# Designing a minibinder against a TrkA family potassium uptake protein

A tryptophan sits in a loop of the target, a TrkA family potassium uptake protein from Actinomycetes. Its broad ring offers a surface to pack against and an NH that can donate a hydrogen bond.

Target sequence: MRVSIAGAGQVGRSIARELIAGGHEVTLIERDAAAIQTDAVADAAWVRADACELASLEELGLETFDVAIAATGDDKANLVHSLLAKTEFGVPRTVARVNHPDNEWLFDHQWGVDAAVSMPRLMAALVEEAVEGQAGSTENAGW

Starting binder, 73 residues: MKTIDEYIEELLATDDDEEQMRIIEEFIRENGSDDPFGVFKKINEIFEKIGKKDPRLKKLFQRAMVKYLMSID

A model of the two together, with the target as the first chain:
């Protein structure tokens, strides 16, 4: 699949590496020139663009992607990007990172998000699982 | 200030996308200044009141919200 990822911070890069390892084509979208470090994910295409600007997304050809992932640290940007990808470019699948749990209720189909991942809730669930399984926790979880 | 019901009446009184967009943008400006994410709750209330009748109106609200969110950046 062809996958775009808005935000090339640590979360966006980690997602890109996993998807590339899975055989997908990945494009990382990052507006901050200082955050563009192509060697960090050499097999991804890197594009300097504002993921919330229509003209930039048109130039990128966002409509040609199968999945648009919004993985910035800014919930507003993630919501806007997902909405543009869905409504203006017809991207079939949108996935958005939710940084602040109080904003999670916004990230749904009505606002252009097919799947939302709340990073704090996910981390809390993993911690709770690790605490419950303290005597028998899996050591291969990468902690 | 107009009530949510008054905005709904104005929106339903016209089929013109440009006029509907203008009404929606006014609604967002009047209701979004104190809590920019709070206006989403009011928009969802509008959707509940007009129901599933017009996916085109939903798209107009979505487009207006994008403009609004980018303007308060």
């Amino acid at each position: 699949m062809r996958v775009s990822i808005a935000g090339a911070g640590q979360v966006g890069r980690s997602i890109a590496r996993e998807l590339i390892a899975g055989g997908h084509e990945v494009t990382l979208i990052e507006r901050d020139a200082a955050a563009i470090q192509t060697d960090a994910v050499a097999d991804a295409a890197w594009v300097r663009a504002d993921a919330c600007e229509l003209a930039s997304l048109e130039e990128l050809g966002l409509e040609t992607f199968d999945v648009a992932i919004a993985a910035t640290g800014d919930d507003k940007a993630n919501l806007v990007h997902s909405l543009l990808a869905k409504t203006e470019f017809g991207v079939p699948r949108t996935v958005a990172r939710v940084n602040h749990p109080d904003n999670e209720w916004l990230f749904d189909h009505q606002w252009g998000v097919d799947a939302a991942v709340s990073m704090p809730r996910l981390m809390a669930a993993l911690v709770e699982e690790a605490v419950e399984g303290q005597a028998g926790s899996t050591e291969n979880a990468g902690w | 200030m107009k009530t949510i019901d008054e905005y709904i009446e104005e929106l339903l009184a016209t089929d013109d996308d440009e006029e509907q967009m203008r009404i929606i943008e006014e609604f967002i400006r009047e209701n979004g200044s104190d809590d920019p994410f709070g206006v989403f709750k009011k928009i969802n209330e509008i959707f509940e009141k007009i129901g599933k009748k017009d996916p085109r109106l939903k798209k107009l609200f979505q487009r207006a919200m994008v403009k609004y969110l980018m303007s308060i950046d």

The tryptophan is W111, and the binder meets it and the neighbouring target helices with its own helices 3 and 4. All structures and binding outcomes here are computed, with no experiment behind them. Each step makes one or more edits to the incumbent, the best binder so far.

## Step 1

What does F37L, in binder helix 3, do?

Result: Predicted affinity is about the same, and the starting design stays. F37 packs against the target's K76 and L106. Leucine keeps only L106, while the binder's K58 gains a hydrogen bond to target Q110. A smaller hydrophobic side chain seems adequate in this setting.

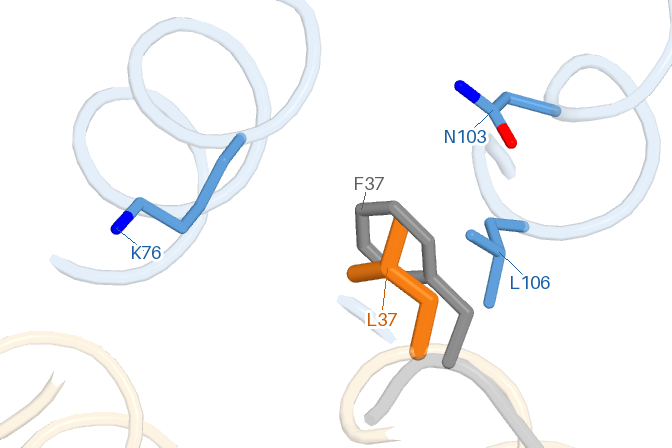
F37L beside target K76, N103 and L106, with the old side chain gray, the new one orange and target residues blue. Only one of the repeated predictions is pictured each time, with dashes for its possible hydrogen bonds; the text goes by what most predictions agree on, which may be fewer bonds.

## Step 2

How does the binder fare with F47N in helix 3 and R63F in helix 4?

Result: The pair is predicted to weaken binding and is dropped. Originally F47 grazes the target's Q110 and R63 forms a salt bridge with its E88. The variant has no reliable pose, and neither edit can be singled out.

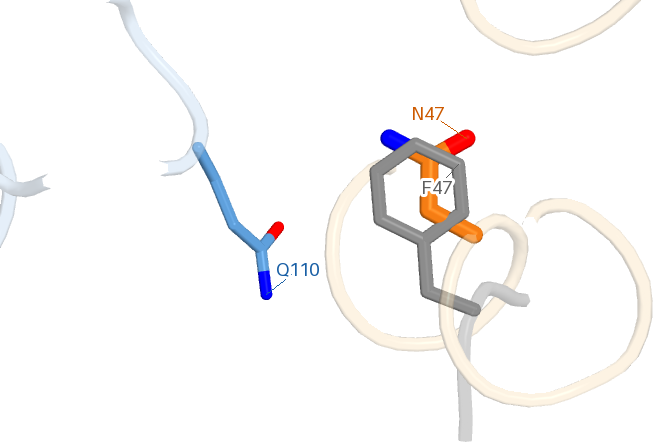
F47N near target Q110.

## Step 3

What follows when F40A trims a helix 3 ring to a methyl group?

Result: Predicted affinity rises, and this becomes the incumbent. F40 touches the target's L79, W105, L106 and W111. Alanine retains L106 and W111, and binder K58 gains a hydrogen bond to target Q110. The ring may crowd this patch, so that removing it lets the helix settle more closely.

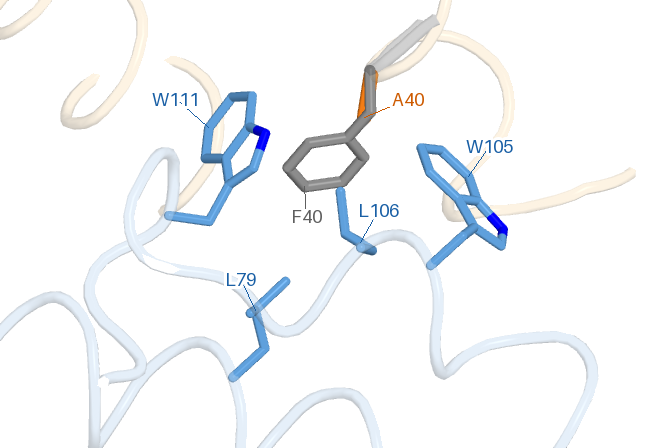
F40A among target L79, W105, L106 and W111.

## Step 4

What is the effect of R63Q, which removes a charge from helix 4?

Result: Predicted binding hardly changes, so R63 stays. Its salt bridge with target E88 gives way to a glancing glutamine contact. The bridge apparently adds little, as is common where water competes for charged groups.

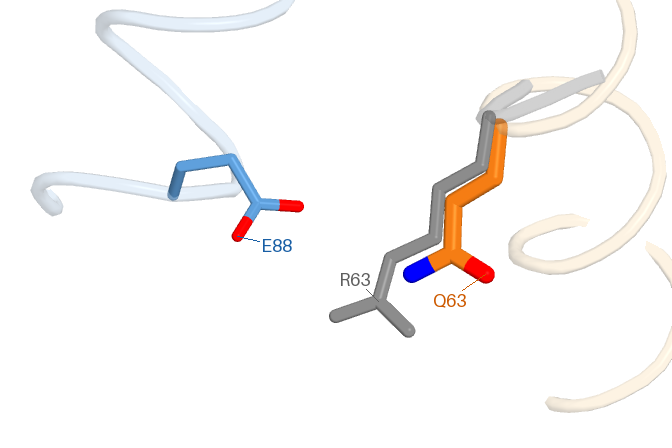
R63Q beside target E88.

## Step 5

What happens when F37E puts an acid in helix 3?

Result: Predicted affinity falls, and the edit is discarded. In the incumbent, F37 now lies against the target's D75, K76, L79, N103 and L106. With glutamate, the binder cannot be placed confidently. A carboxylate probably suits neither the leucines nor the negative D75.

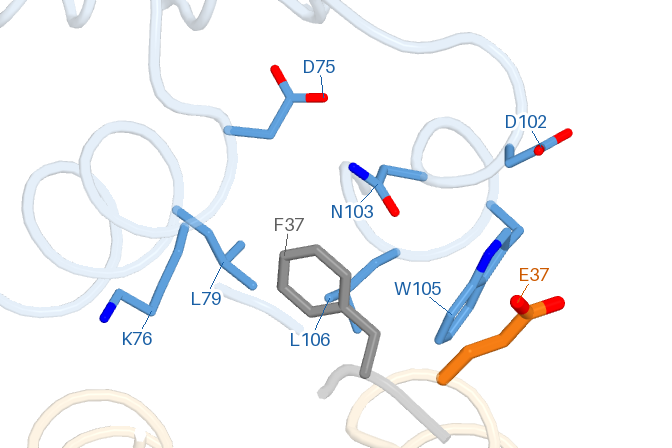
F37E with target D75, K76, L79, D102, N103, W105 and L106.

## Step 6

How does M65N, in helix 4, affect binding?

Result: It is predicted to weaken binding greatly, and M65 stays. Methionine packs against target W111, whereas the asparagine variant has no dependable pose. A short polar amide is probably a poor substitute for a flexible nonpolar chain against that ring.

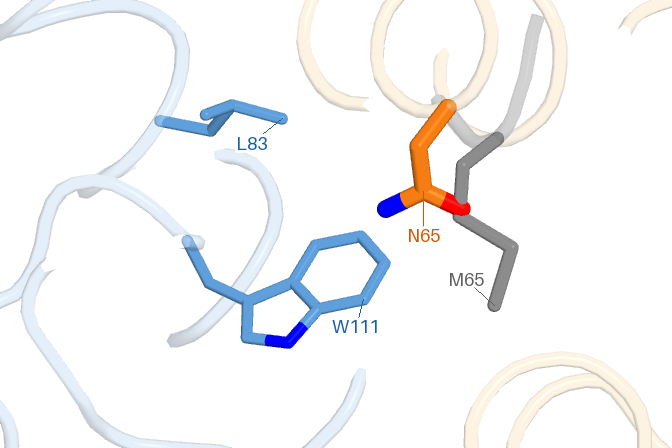
M65N near target L83 and W111.

## Step 7

What do F37S and K41I do together in helix 3?

Result: Predicted affinity falls steeply, and neither is kept. The edits replace the ring beside the target's L79 and L106 and the lysine lying on its W105, leaving the pose uncertain. Lost packing at either position could be responsible.

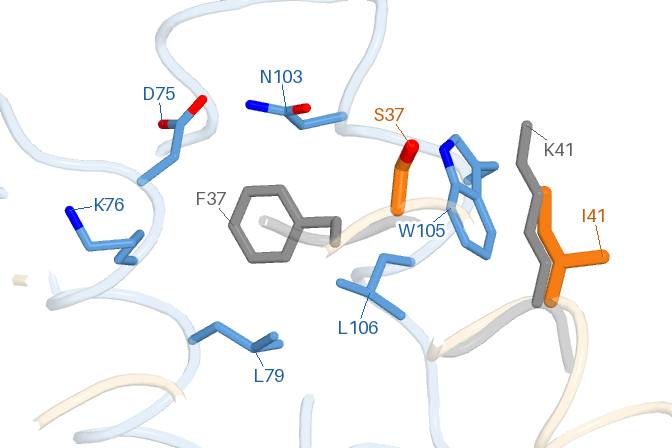
F37S and K41I, laid onto the earlier design's pose, with target D75, K76, L79, N103, W105 and L106.

## Step 8

What comes of K41Y, in helix 3?

Result: Predicted affinity holds level, and the incumbent stands. Both side chains pack against target W105. Tyrosine's ring can apparently stand in for lysine's hydrocarbon stem, so the positive charge seems dispensable.

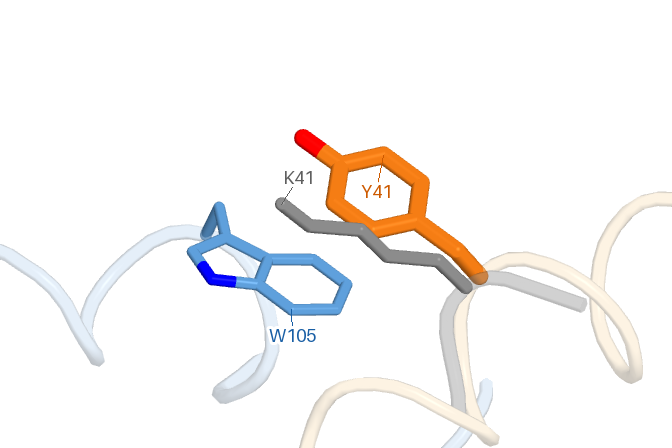
K41Y against target W105.

## Step 9

N44D turns a helix 3 amide into an acid. What is the outcome?

Result: The edit is predicted to weaken binding and is set aside. N44 hydrogen-bonds to target W111, but aspartate only brushes it. Although similar in shape, a charged group is costlier to pull from water, which may explain the lost bond.

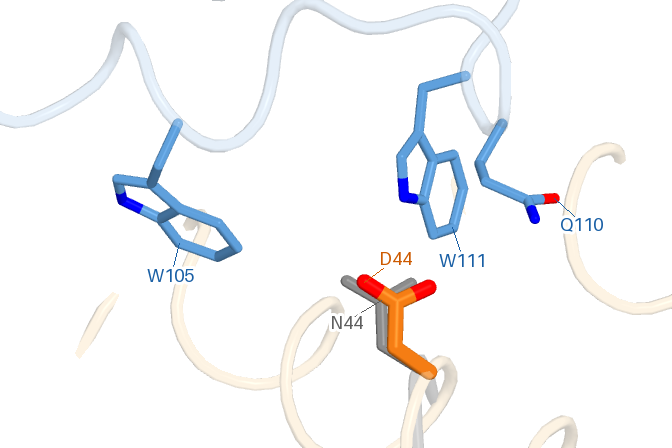
N44D near target W105, Q110 and W111.

## Step 10

What happens when F37L in helix 3 is combined with Q62T in helix 4?

Result: Predicted affinity drops sharply, and no trustworthy pose emerges, so both are dropped. Q62 packs against the target's L83 and W111 and hydrogen-bonds to the backbone of Q110, which threonine may be too short to reach. Yet step 1 does not clear F37L, because F37 makes broader contact in this incumbent.

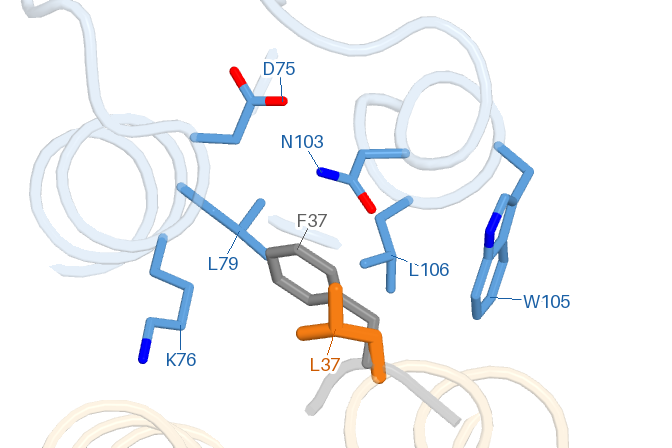
F37L with target D75, K76, L79, N103, W105 and L106.

## Step 11

What does Q62H, in helix 4, do?

Result: It is predicted to strengthen binding and joins the incumbent. Like glutamine, histidine packs against the target's L83 and W111 and hydrogen-bonds to the Q110 backbone. The unchanged partners do not explain the gain, though a flat, rigid ring may fit them more snugly.

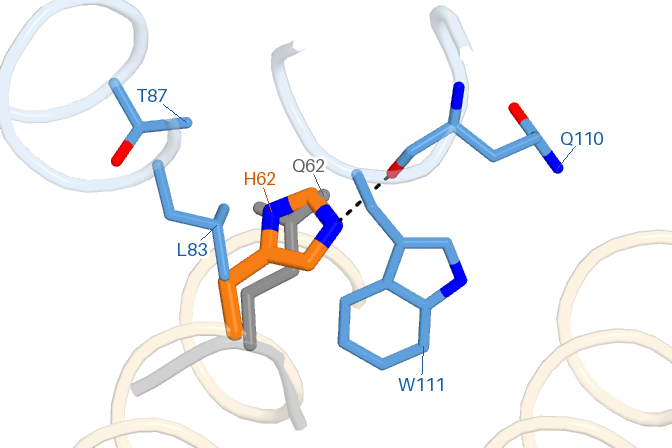
Q62H among target L83, T87, Q110 and W111.

## Step 12

How does I72V, late in helix 4, compare?

Result: Predicted binding is essentially unchanged, and I72 stays. Both residues hydrogen-bond to target K76 through their backbone, which needs no particular side chain. Valine also packs against K76, without evident benefit.

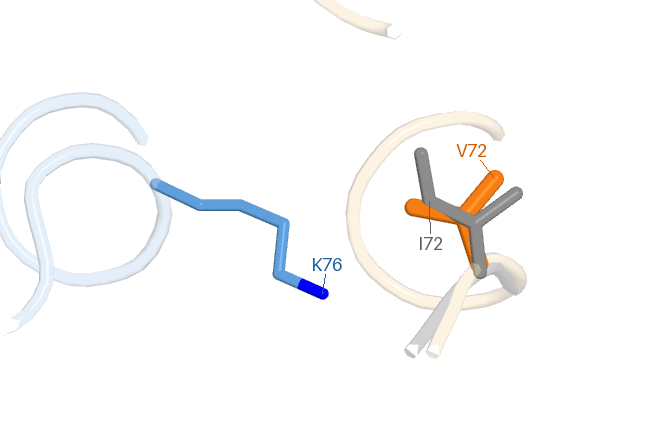
I72V beside target K76.

## Step 13

What is the effect of I43M, in helix 3?

Result: Predicted affinity falls, so isoleucine remains. Methionine still packs against target W111, but binder A40 loses the contact it now has with target W105. The longer side chain may nudge the helix out of position.

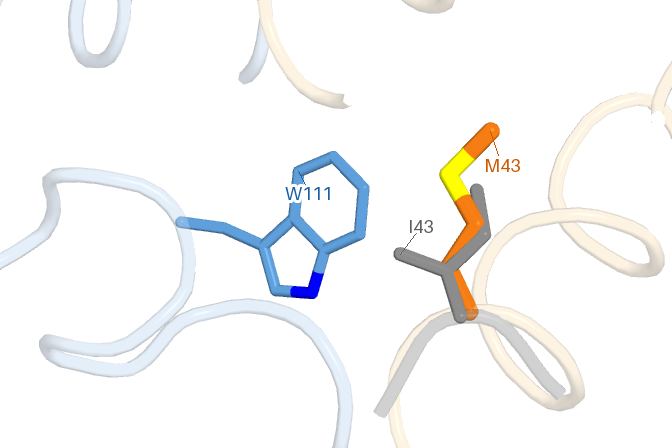
I43M against target W111.

## Step 14

How does K41L, in helix 3, turn out?

Result: It is predicted to weaken binding markedly and is not kept. Leucine still touches target W105, but binder A40 again loses that tryptophan. Lysine and the tolerated tyrosine are both long with polar tips, so a shorter, branched, wholly nonpolar residue may sit awkwardly here.

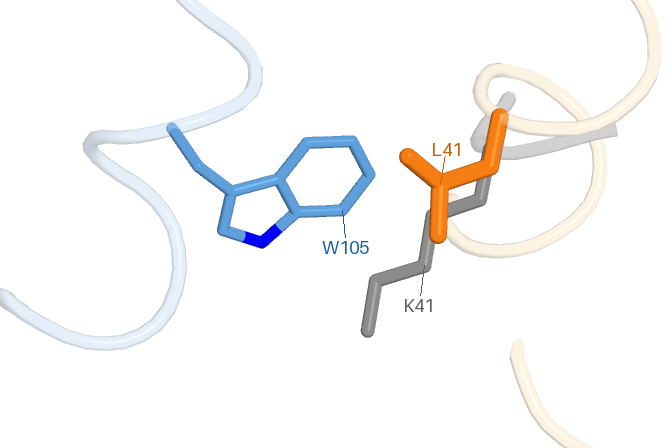
K41L against target W105.

## Step 15

What do Q20R in helix 2 and K59F in helix 4 do together?

Result: Predicted affinity rises, and both edits are carried forward. K59 only skims the target's T87 and E88, while phenylalanine packs against both, plausibly covering their carbon atoms. Position 20 has no consistent target contact with either residue. K59F is thus the likelier cause, but it is not tested alone.

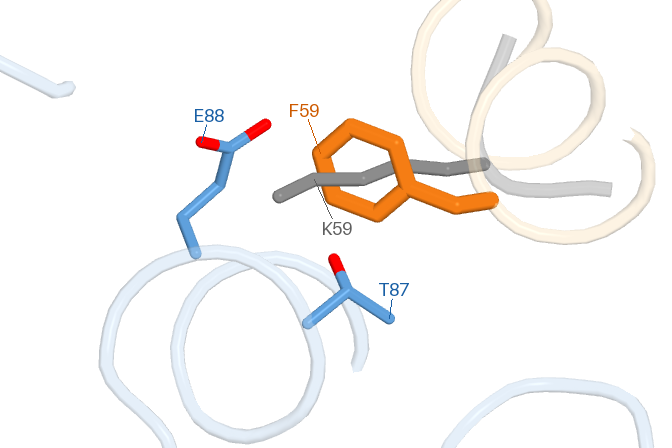
K59F beside target T87 and E88.

## Step 16

What follows from D73N, at the binder's C-terminus?

Result: Predicted affinity stays much the same, and D73 is retained. Aspartate makes only slight contact with target K76, while asparagine hydrogen-bonds to it. A bond at a flexible chain end may be worth little.

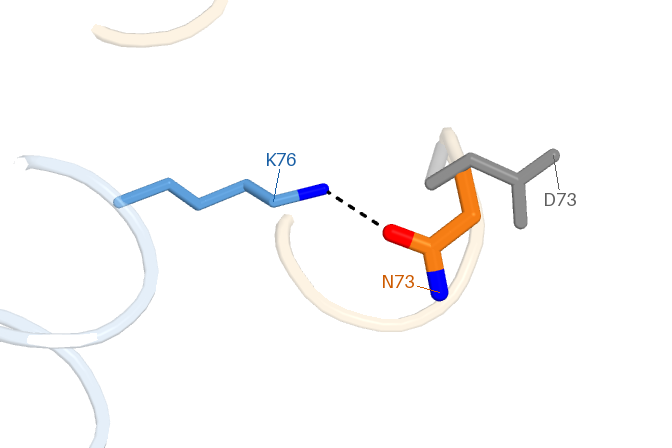
D73N beside target K76.

## Step 17

What happens when A40F and H62Q restore starting residues in helices 3 and 4?

Result: The pair is predicted to weaken binding severely, and the incumbent stands. F40 regains the target's L79 and L106, but binder F37 loses D75 and L79. Glutamine lacks the contact H62 now makes with target T87, and binder F59 loses E88. This fits the idea that F40 crowds out F37, although the two edits' shares cannot be separated.

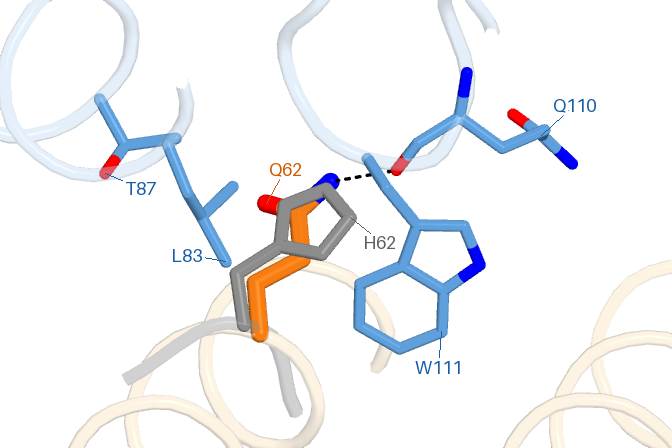
H62Q among target L83, T87, Q110 and W111.

## Step 18

What does F37E, in helix 3, do to the present incumbent?

Result: Predicted affinity falls a long way, and F37 stays. Glutamate gives up the ring's contacts with the target's D75, K76, L79, N103 and L106 and touches W105 instead, while binder K41 loses W105. As in step 5, an acid appears unsuited to this partly nonpolar patch.

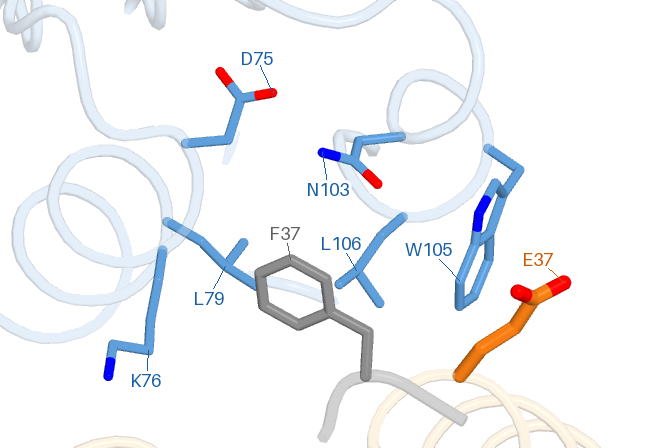
F37E with target D75, K76, L79, N103, W105 and L106.

## The best design

The best design comes from step 15 and carries Q20R, F40A, K59F and Q62H. Its interface is modelled with confidence, and its predicted binding is far stronger than the starting design's.

Final binder: MKTIDEYIEELLATDDDEERMRIIEEFIRENGSDDPFGVAKKINEIFEKIGKKDPRLKFLFHRAMVKYLMSID

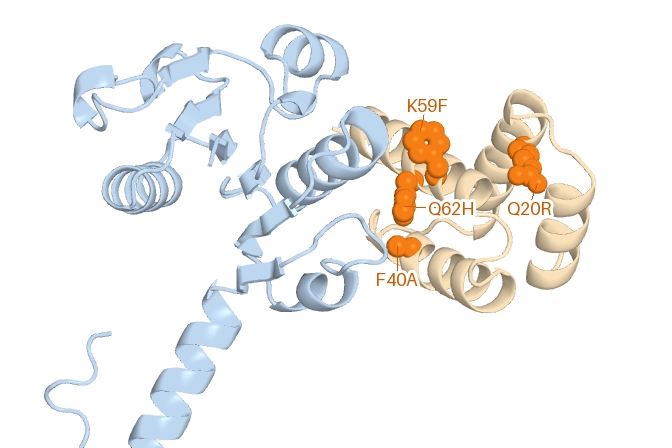
The whole final complex, with the target pale blue, the binder pale orange and side chains that differ from the start as orange spheres.

## What this target wants

The predictions favor surrounding target W111 with nonpolar packing from binder I43, F47 and M65, a neutral hydrogen-bonding amide at 44, and histidine at 62, which also reaches the Q110 backbone.

Along helix 3, they favor a hydrophobic ring at 37 against target L79 and L106, a small residue at 40, and lysine or tyrosine at 41 against W105. In helix 4, phenylalanine at 59 probably helps over target T87 and E88. Binder V66, L69 and M70 cover the nonpolar patch around target V80, L83 and L84, though no edit tests them.

The predictions disfavor acids at 37 and 44, a bulky ring at 40, leucine at 41, methionine at 43 and a short polar residue at 65. The salt bridge at 63 and added contacts at 72 and 73 make little predicted difference.